# Side-chain substitutions in a minibinder against a chitin-binding protein

The target is a bacterial chitin-binding domain-containing protein.

Target sequence: MTTEKAGTPQRSAPIAPTHGSIASPKSRATFAEEKGLIEGNLHNGIESGKFFPETTGGLTDPYAKDDVKNIAPPADGKIASGERPGAAYLDKTDVDWDKHDVASGASLDFVWSFSARHKYRRFNYFITKADWKAGEPLTRAQFEPQPFATFLNELQPYWGFTDEQMWPAQPTTHTLELPERQGYHVLLGVWEIAETDKAFYQVVDLDFVTI

Starting binder sequence: MKFRRRLRRFRRRVRRGGRRGATEEEKERLKEEIRKAFREYIREVNEAGIPKKDAMPLIQEYLAALEAINNL

Modelled complex:
């Protein structure tokens, strides 16, 4: 008796989809989903090509040459949505996004929650340039070109280690020292996967309080 | 002194409101209420020349109160 229901393609198979989001401070996608402005459960599915801020696919990770090559990261103006059709609302420039009030230079914990895990290569955190323009599309040029924090998994090659050795902890907490900024800024967290060509993108809207 | 006591009462009220659920309009009103009080506090801190590091613990409590509203 092998008439498994698995005969239907398992795109949603437990081991295929990798999902993760910044649960605290809540990501833009999480707030939007709670308000019904993007498709359900999609805050965990902001998946696109790895190696942001690169623009092309087919690239090898110079640090971990055995990792799966990337597909193209999301295009300028589609970074917040990861080019996910059901998440396109996140790319709008005329929405008053829910923001977290934060202090320049303060330590703040960023907590990832995972509905499914994969072997991670790194988490990168970018922030918008001091002079970015909120009413304009979120492009690579709006972000600092280098991450202000990186959490690297040094284990390689990925296939030489078990899932338990290379999966991020559930939850994963990164304590970041926030940069010096004034007013509204966007933080971008990117979780890069070793064993796929994908990363997960999480924008977090921050309001740096005047002190 | 004044802001600390006001913030403490505010935080209790937000906790109770969380059990009843809050609309987006209610969340924004709550945020603006405490932001107004905070701006007054910061003006006083700056006028008194108090170093930011001495004010930071209360600033952090304020930021936590705002974050609690985000989670209602």
């Amino acid at each position: 008796m092998t008439t498994e229901k698995a005969g239907t393609p398992q795109r949603s198979a437990p081991i295929a989809p990798t999902h993760g989001s910044i649960a605290s401070p809540k990501s833009r996608a999480t707030f939007a989903e709670e308000k019904g402005l993007i498709e359900g459960n999609l805050h965990n599915g902001i998946e696109s090509g790895k190696f942001f801020p690169e623009t092309t696919g087919g690239l090898t990770d110079p640090y971990a040459k055995d990792d799966v090559k990337n597909i193209a990261p999301p295009a300028d103006g589609k970074i917040a949505s990861g080019e996910r059709p059901g998440a396109a609302y996140l790319d709008k420039t005329d929405v008053d996004w829910d923001k977290h009030d934060v202090a320049s230079g303060a330590s703040l914990d960023f907590v990832w929650s995972f509905s499914a895990r994969h072997k991670y290569r790194r988490f990168n955190y970018f922030i918008t340039k001091a002079d970015w323009k909120a009413g304009e599309p979120l492009t690579r040029a709006q972000f600092e070109p280098q991450p202000f924090a990186t959490f690297l998994n040094e284990l390689q090659p990925y296939w030489g280690f078990t899932d338990e050795q290379m999966w991020p902890a559930q939850p994963t907490t990164h304590t970041l020292e926030l940069p010096e900024r004034q007013g509204y800024h966007v933080l971008l967290g990117v979780w890069e996967i070793a064993e796929t060509d994908k990363a997960f993108y999480q924008v977090v809207d921050l309001d740096f309080v005047t002190i | 002194m004044k802001f600390r006591r006001r913030l403490r009462r505010f935080r209790r009220r937000v906790r109770r409101g969380g059990r009843r659920g809050a609309t987006e309009e209610e969340k924004e009103r709550l945020k603006e209420e405490i932001r107004k009080a905070f701006r007054e506090y910061i003006r006083e801190v700056n006028e008194a020349g108090i170093p930011k590091k001495d004010a930071m613990p209360l600033i952090q409590e304020y930021l936590a109160a705002l974050e609690a509203i985000n989670n209602l």

All structures and outcomes described here are computed predictions, not laboratory measurements.

## 1. Lys52 to Ser

Lys52, in the binder's third helix, rests against Ile211, the target's last residue. Grafting Lys52 to Ser onto the starting design, our first incumbent, greatly loosens its predicted grip. The mutant has no reliable docked position. Lysine's long hydrocarbon stem can cover a nonpolar neighbour, and serine is probably too short to do so.

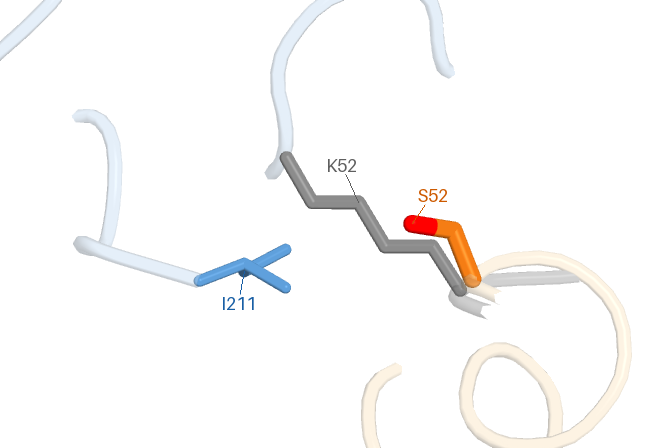
Binder Lys52 to Ser near target Ile211, with the old side chain gray, the new one orange and target residues blue. In every panel, a dashed line is a polar contact in that particular model; only those that persist from model to model count as bonds in the text.

## 2. Glu67 to Ser

Glu67, also in binder helix 3, lies against target His100 and hydrogen bonds to it. Predicted affinity for the Ser mutant drops sharply, so the incumbent stays.

The binder shifts, leaving Ser67 only grazing target Ser24, Leu108 and Asp109. Salt bridges appear from binder Glu28 to target Lys26 and from binder Arg39 to target Asp101 and Asp207, while binder Glu24 parts from target Lys35. The new ion pairs apparently cannot make up for the contacts lost.

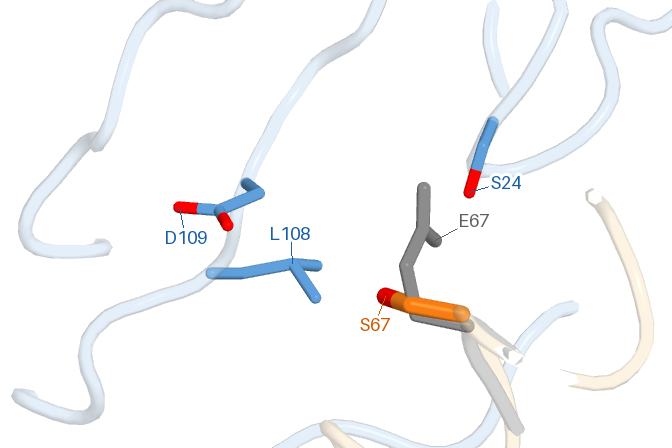
Binder Glu67 to Ser, with the old binder overlaid on the new pose, near target Ser24, Leu108 and Asp109.

## 3. Glu28 to Lys

Glu28, in binder helix 2, has no consistent partner on the target in the incumbent. Following its substitution with Lys, the complex shows improved predicted binding, and this mutant becomes the incumbent.

Lys28 just reaches target Asp96, and binder Phe38 now settles against target Val209. With so little direct contact, the likely benefit is electrostatic: a positive charge replaces a negative one near the target loop carrying Asp96 and Asp98.

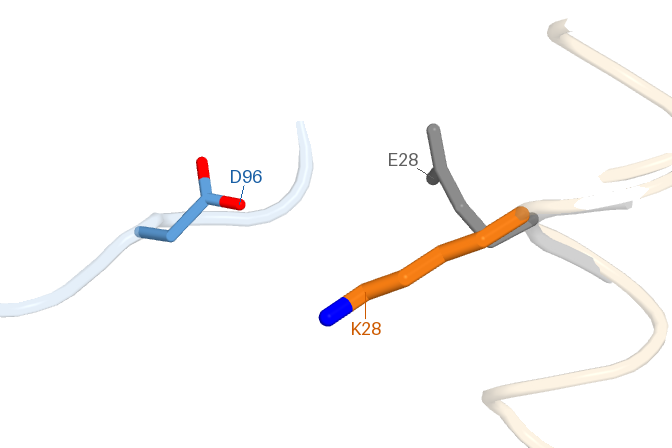
Binder Glu28 to Lys beside target Asp96.

## 4. Ile59 to Lys

Ile59, in binder helix 3, makes a nonpolar contact with target Ile211. Ile59 to Lys is worth a look, because it severely impairs predicted binding. No dependable binding mode emerges, and Ile59 is kept. The substitution probably puts a charge among nonpolar groups, where it would shed water without gaining a partner.

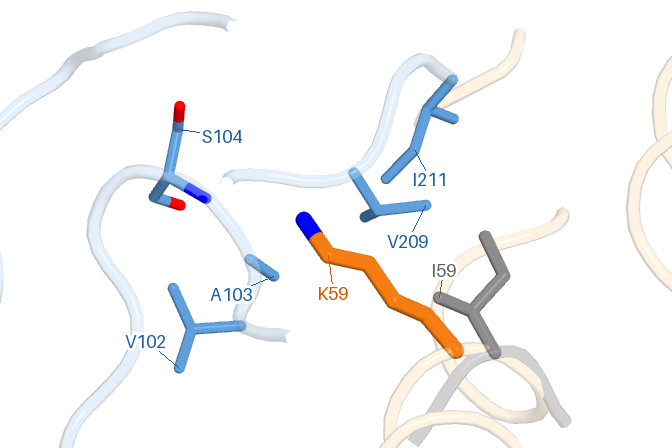
Binder Ile59 to Lys, overlaid on the earlier pose, with target Val102, Ala103, Ser104, Val209 and Ile211.

## 5. Arg35 to Gln

Arg35, in binder helix 2, forms a salt bridge with target Asp101. If Gln is introduced here, binding is expected to weaken greatly, so Arg35 stays. The mutant cannot be placed on the target with confidence. Glutamine can hydrogen bond but is shorter and neutral, which suggests that arginine's charge, its reach or both matter.

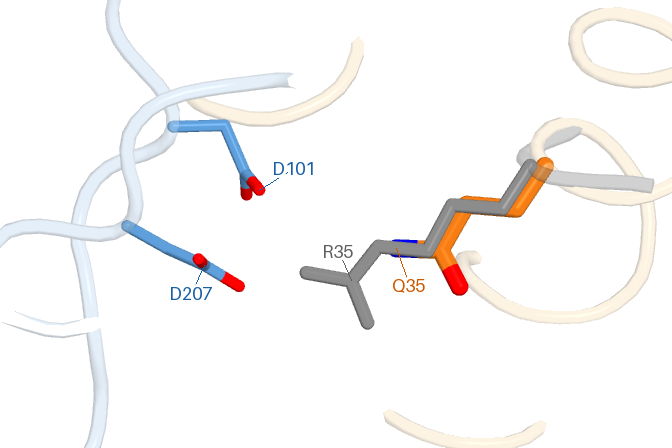
Binder Arg35 to Gln, overlaid on the earlier pose, with target Asp101 and Asp207.

## 6. Arg35 to Trp and Phe38 to Leu

In binder helix 2, Arg35 pairs with target Asp101 and Phe38 leans on target Val209. With Trp at 35 and Leu at 38, the binder is predicted to rank far below the incumbent, which is retained.

Its placement is uncertain. Losing the salt bridge could be enough to explain the result, as Arg35 to Gln suggests, so the pair says little about Leu38 itself.

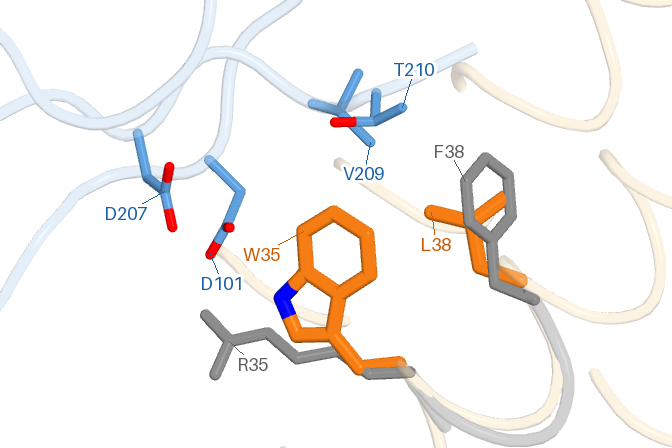
Binder Arg35 to Trp and Phe38 to Leu, overlaid on the earlier pose, with target Asp101, Asp207, Val209 and Thr210.

## 7. Leu63 to Lys

Leu63, in binder helix 3, nestles among target Asp101, Val102, Ala103 and Val209. Grafting Leu63 to Lys onto the incumbent loosens its modelled hold drastically, and the substitution is dropped. No well-defined complex results. Although Asp101 is acidic, the patch is otherwise nonpolar and probably suits leucine's branched hydrocarbon better than a buried charge.

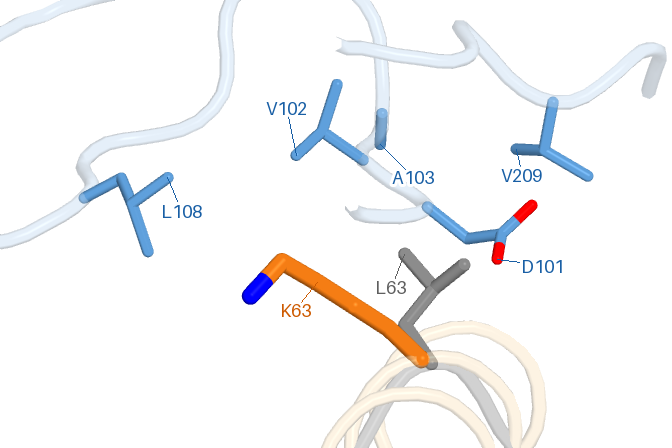
Binder Leu63 to Lys, overlaid on the earlier pose, with target Asp101, Val102, Ala103, Leu108 and Val209.

## 8. Lys52 to Trp and Glu67 to Gly

Toward opposite ends of binder helix 3, Lys52 touches target Ile211 and Glu67 hydrogen bonds to target His100. Predicted affinity for the mutant with Trp52 and Gly67 falls steeply, and neither is kept.

There is no trustworthy pose to inspect. Glycine removes the side chain that engages the histidine and tends to destabilize helices, while tryptophan may fit poorly at 52. Either could be responsible.

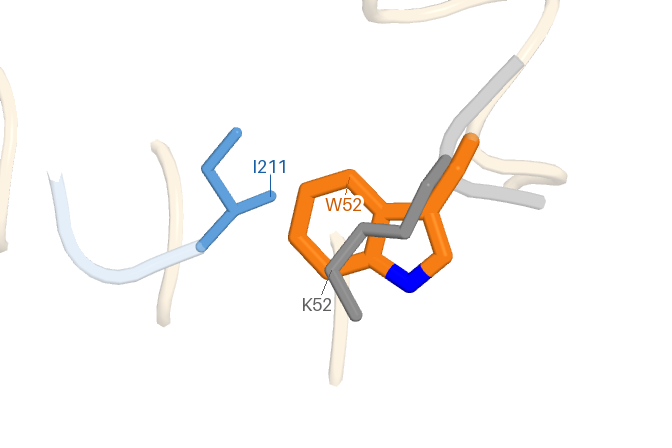
Binder Lys52 to Trp, overlaid on the earlier pose, beside target Ile211.

## 9. Lys52 to Leu and Leu63 to Lys

Binder Lys52 lies along target Ile211, while binder Leu63 covers target Asp101 through Ala103 and Val209. Following the exchange to Leu52 and Lys63, the complex shows badly impaired predicted binding, and the incumbent stands.

The docking is again unresolved. Leu63 to Lys is very damaging alone, so we can conclude only that Leu52 fails to rescue it.

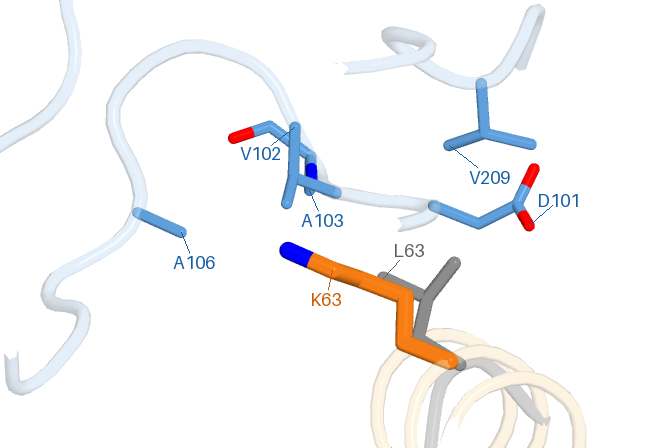
Binder Leu63 to Lys, overlaid on the earlier pose, with target Asp101, Val102, Ala103, Ala106 and Val209.

## 10. Met56 to Leu and Asn71 to Thr

In binder helix 3, Met56 only brushes target Ile211, and Asn71 does the same to target Lys26. Changing them to Leu and Thr deserves attention, because it greatly weakens predicted binding. Both substitutions are discarded.

Neither new residue keeps a consistent target contact, but losing such light touches does not explain so large a drop. Threonine's branched side chain may disturb the helix end, though the two effects cannot be separated.

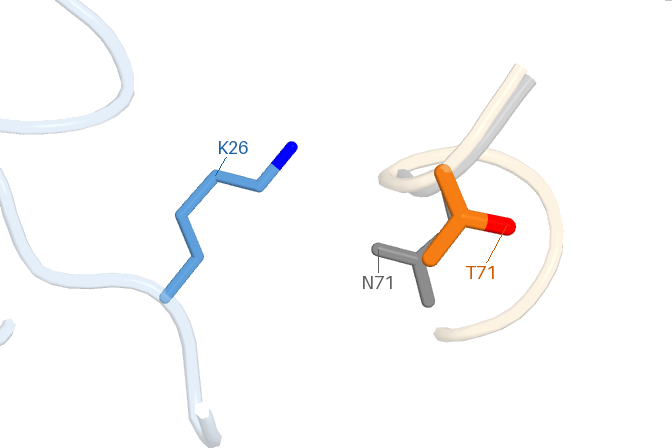
Binder Asn71 to Thr near target Lys26.

## 11. Asn70 to Lys

Asn70, late in binder helix 3, sits against target Phe31 and hydrogen bonds to the backbone of target Lys99. If Lys is introduced here, binding is predicted to become far weaker, so Asn70 remains.

Lys70 preserves the hydrogen bond but loses the Phe31 contact, and binder Glu24 loses its packing and salt bridge with target Lys35. A compact, neutral amide probably fits this site better than a long cation near the target's own lysines.

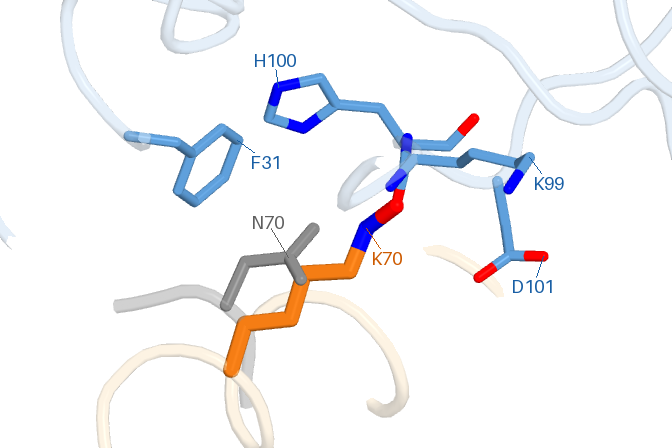
Binder Asn70 to Lys with target Phe31, Lys99, His100 and Asp101.

## 12. Phe38 to Trp

Phe38, in binder helix 2, contacts target Val209. With Trp in its place, the binder's predicted rank is far below the incumbent's, and the mutant is set aside. It finds no convincing position on the target. The larger ring system may crowd Val209 or the binder's own helices.

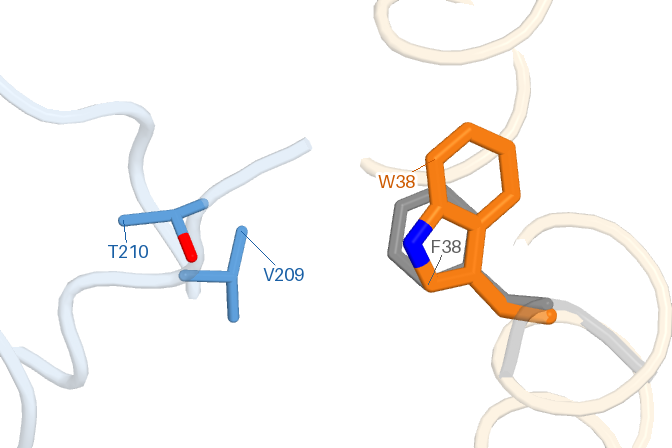
Binder Phe38 to Trp beside target Val209 and Thr210.

## 13. Phe38 to Trp and Leu66 to Phe

Binder Phe38 meets target Val209, and Leu66, in binder helix 3, rests on target Asp101. Grafting Trp38 and Phe66 onto the incumbent greatly loosens its computed grip, and neither is carried forward.

The bound arrangement is uncertain. Trp38 alone already causes a large loss, so the effect of Phe66 remains unknown.

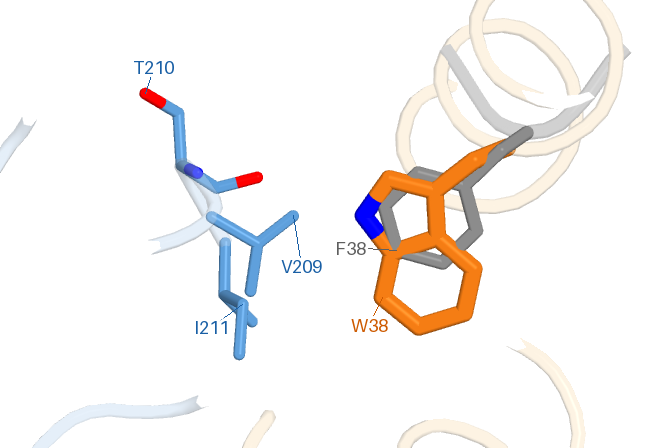
Binder Phe38 to Trp, overlaid on the earlier pose, with target Val209, Thr210 and Ile211.

## 14. Phe38 to Leu and Leu72 to Ile

Binder Phe38 presses against target Val209, whereas Leu72, at the binder's tail, has no lasting target contact. Predicted affinity for the mutant with Leu38 and Ile72 rises sharply, and it becomes the incumbent.

Leu38 keeps the Val209 contact, and Ile72 still has no steady partner. Elsewhere, binder Lys31 hydrogen bonds to the backbone of target Lys99, binder Met56 closes against target Ile211, and the backbone of binder Asn70 hydrogen bonds to target Lys26.

The smaller leucine may let the helices seat more snugly, which would fit the poor showing of Trp38, but neither substitution is tested alone. Leu38 also appears in mutant 6, whose loss now points more strongly to Arg35 to Trp.

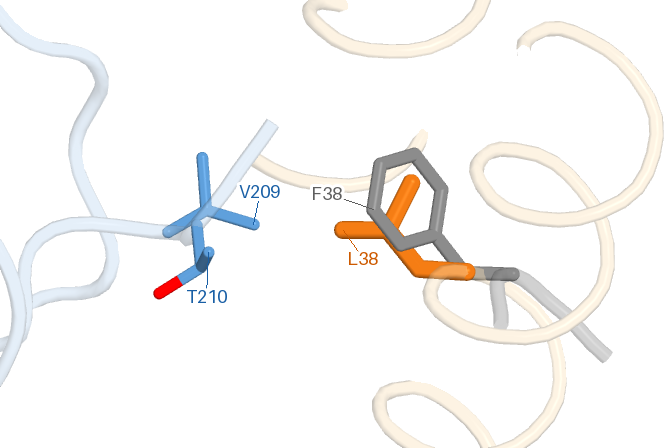
Binder Phe38 to Leu beside target Val209 and Thr210.

## 15. Asn70 to Gln

In this incumbent, binder Asn70 lies against target Phe31 and His100. It hydrogen bonds to target His100, to the backbone of target Lys99 and, through its own backbone, to target Lys26. Following Asn70 to Gln, the complex shows much poorer predicted binding, and the incumbent holds.

Gln70 retains the Phe31 and Lys99 contacts but loses His100 and Lys26. Binder Glu24 also stops packing against target Lys35, and binder Lys28 loses its salt bridge to target Asp96. Since the amide group is unchanged, the extra methylene probably upsets a closely spaced network.

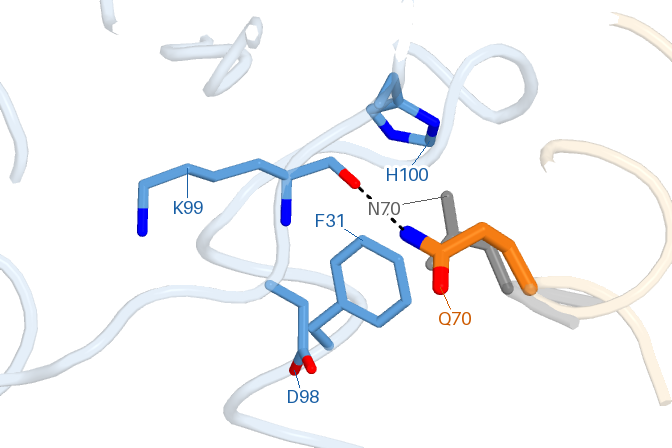
Binder Asn70 to Gln with target Phe31, Asp98, Lys99 and His100.

## What this target wants from a binder

The best design overall is mutant 14, which carries Glu28 to Lys, Phe38 to Leu and Leu72 to Ile and is predicted to bind far better than the start.

Final binder sequence: MKFRRRLRRFRRRVRRGGRRGATEEEKKRLKEEIRKALREYIREVNEAGIPKKDAMPLIQEYLAALEAINNI

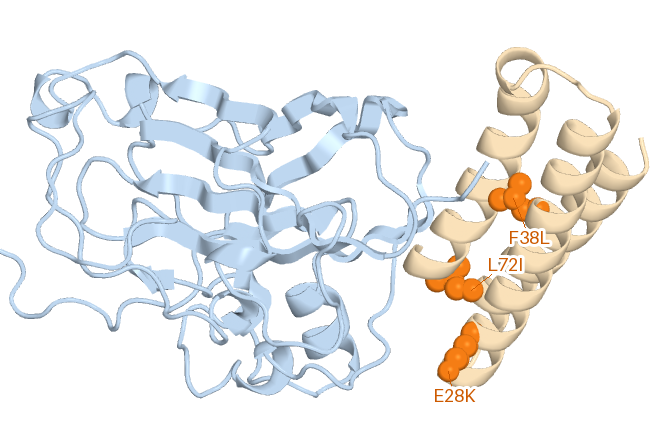
The final complex, with the target pale blue, the binder pale orange and the side chains that differ from the start as orange spheres.

The predictions favor positive charges on binder helix 2 facing the target's acidic residues: Lys28 for Asp96 and Arg35 for Asp101. Over the target's nonpolar patch of Val102, Ala103 and Val209, they favor moderately sized hydrophobic side chains, Leu63 and probably Leu38. Target Ile211 is covered by binder Ile42, Met56 and Lys52, and Ile59 is preferred to lysine.

Toward the end of binder helix 3, the predictions favor precisely sized polar groups: Glu67 for target His100, and Asn70 for target Phe31, His100 and the Lys99 backbone.

They disfavor lysine at binder positions 59 and 63, tryptophan's bulk at 38, loss of the charge at 35, shortening 52 or 67 to serine, and lengthening 70, even to glutamine.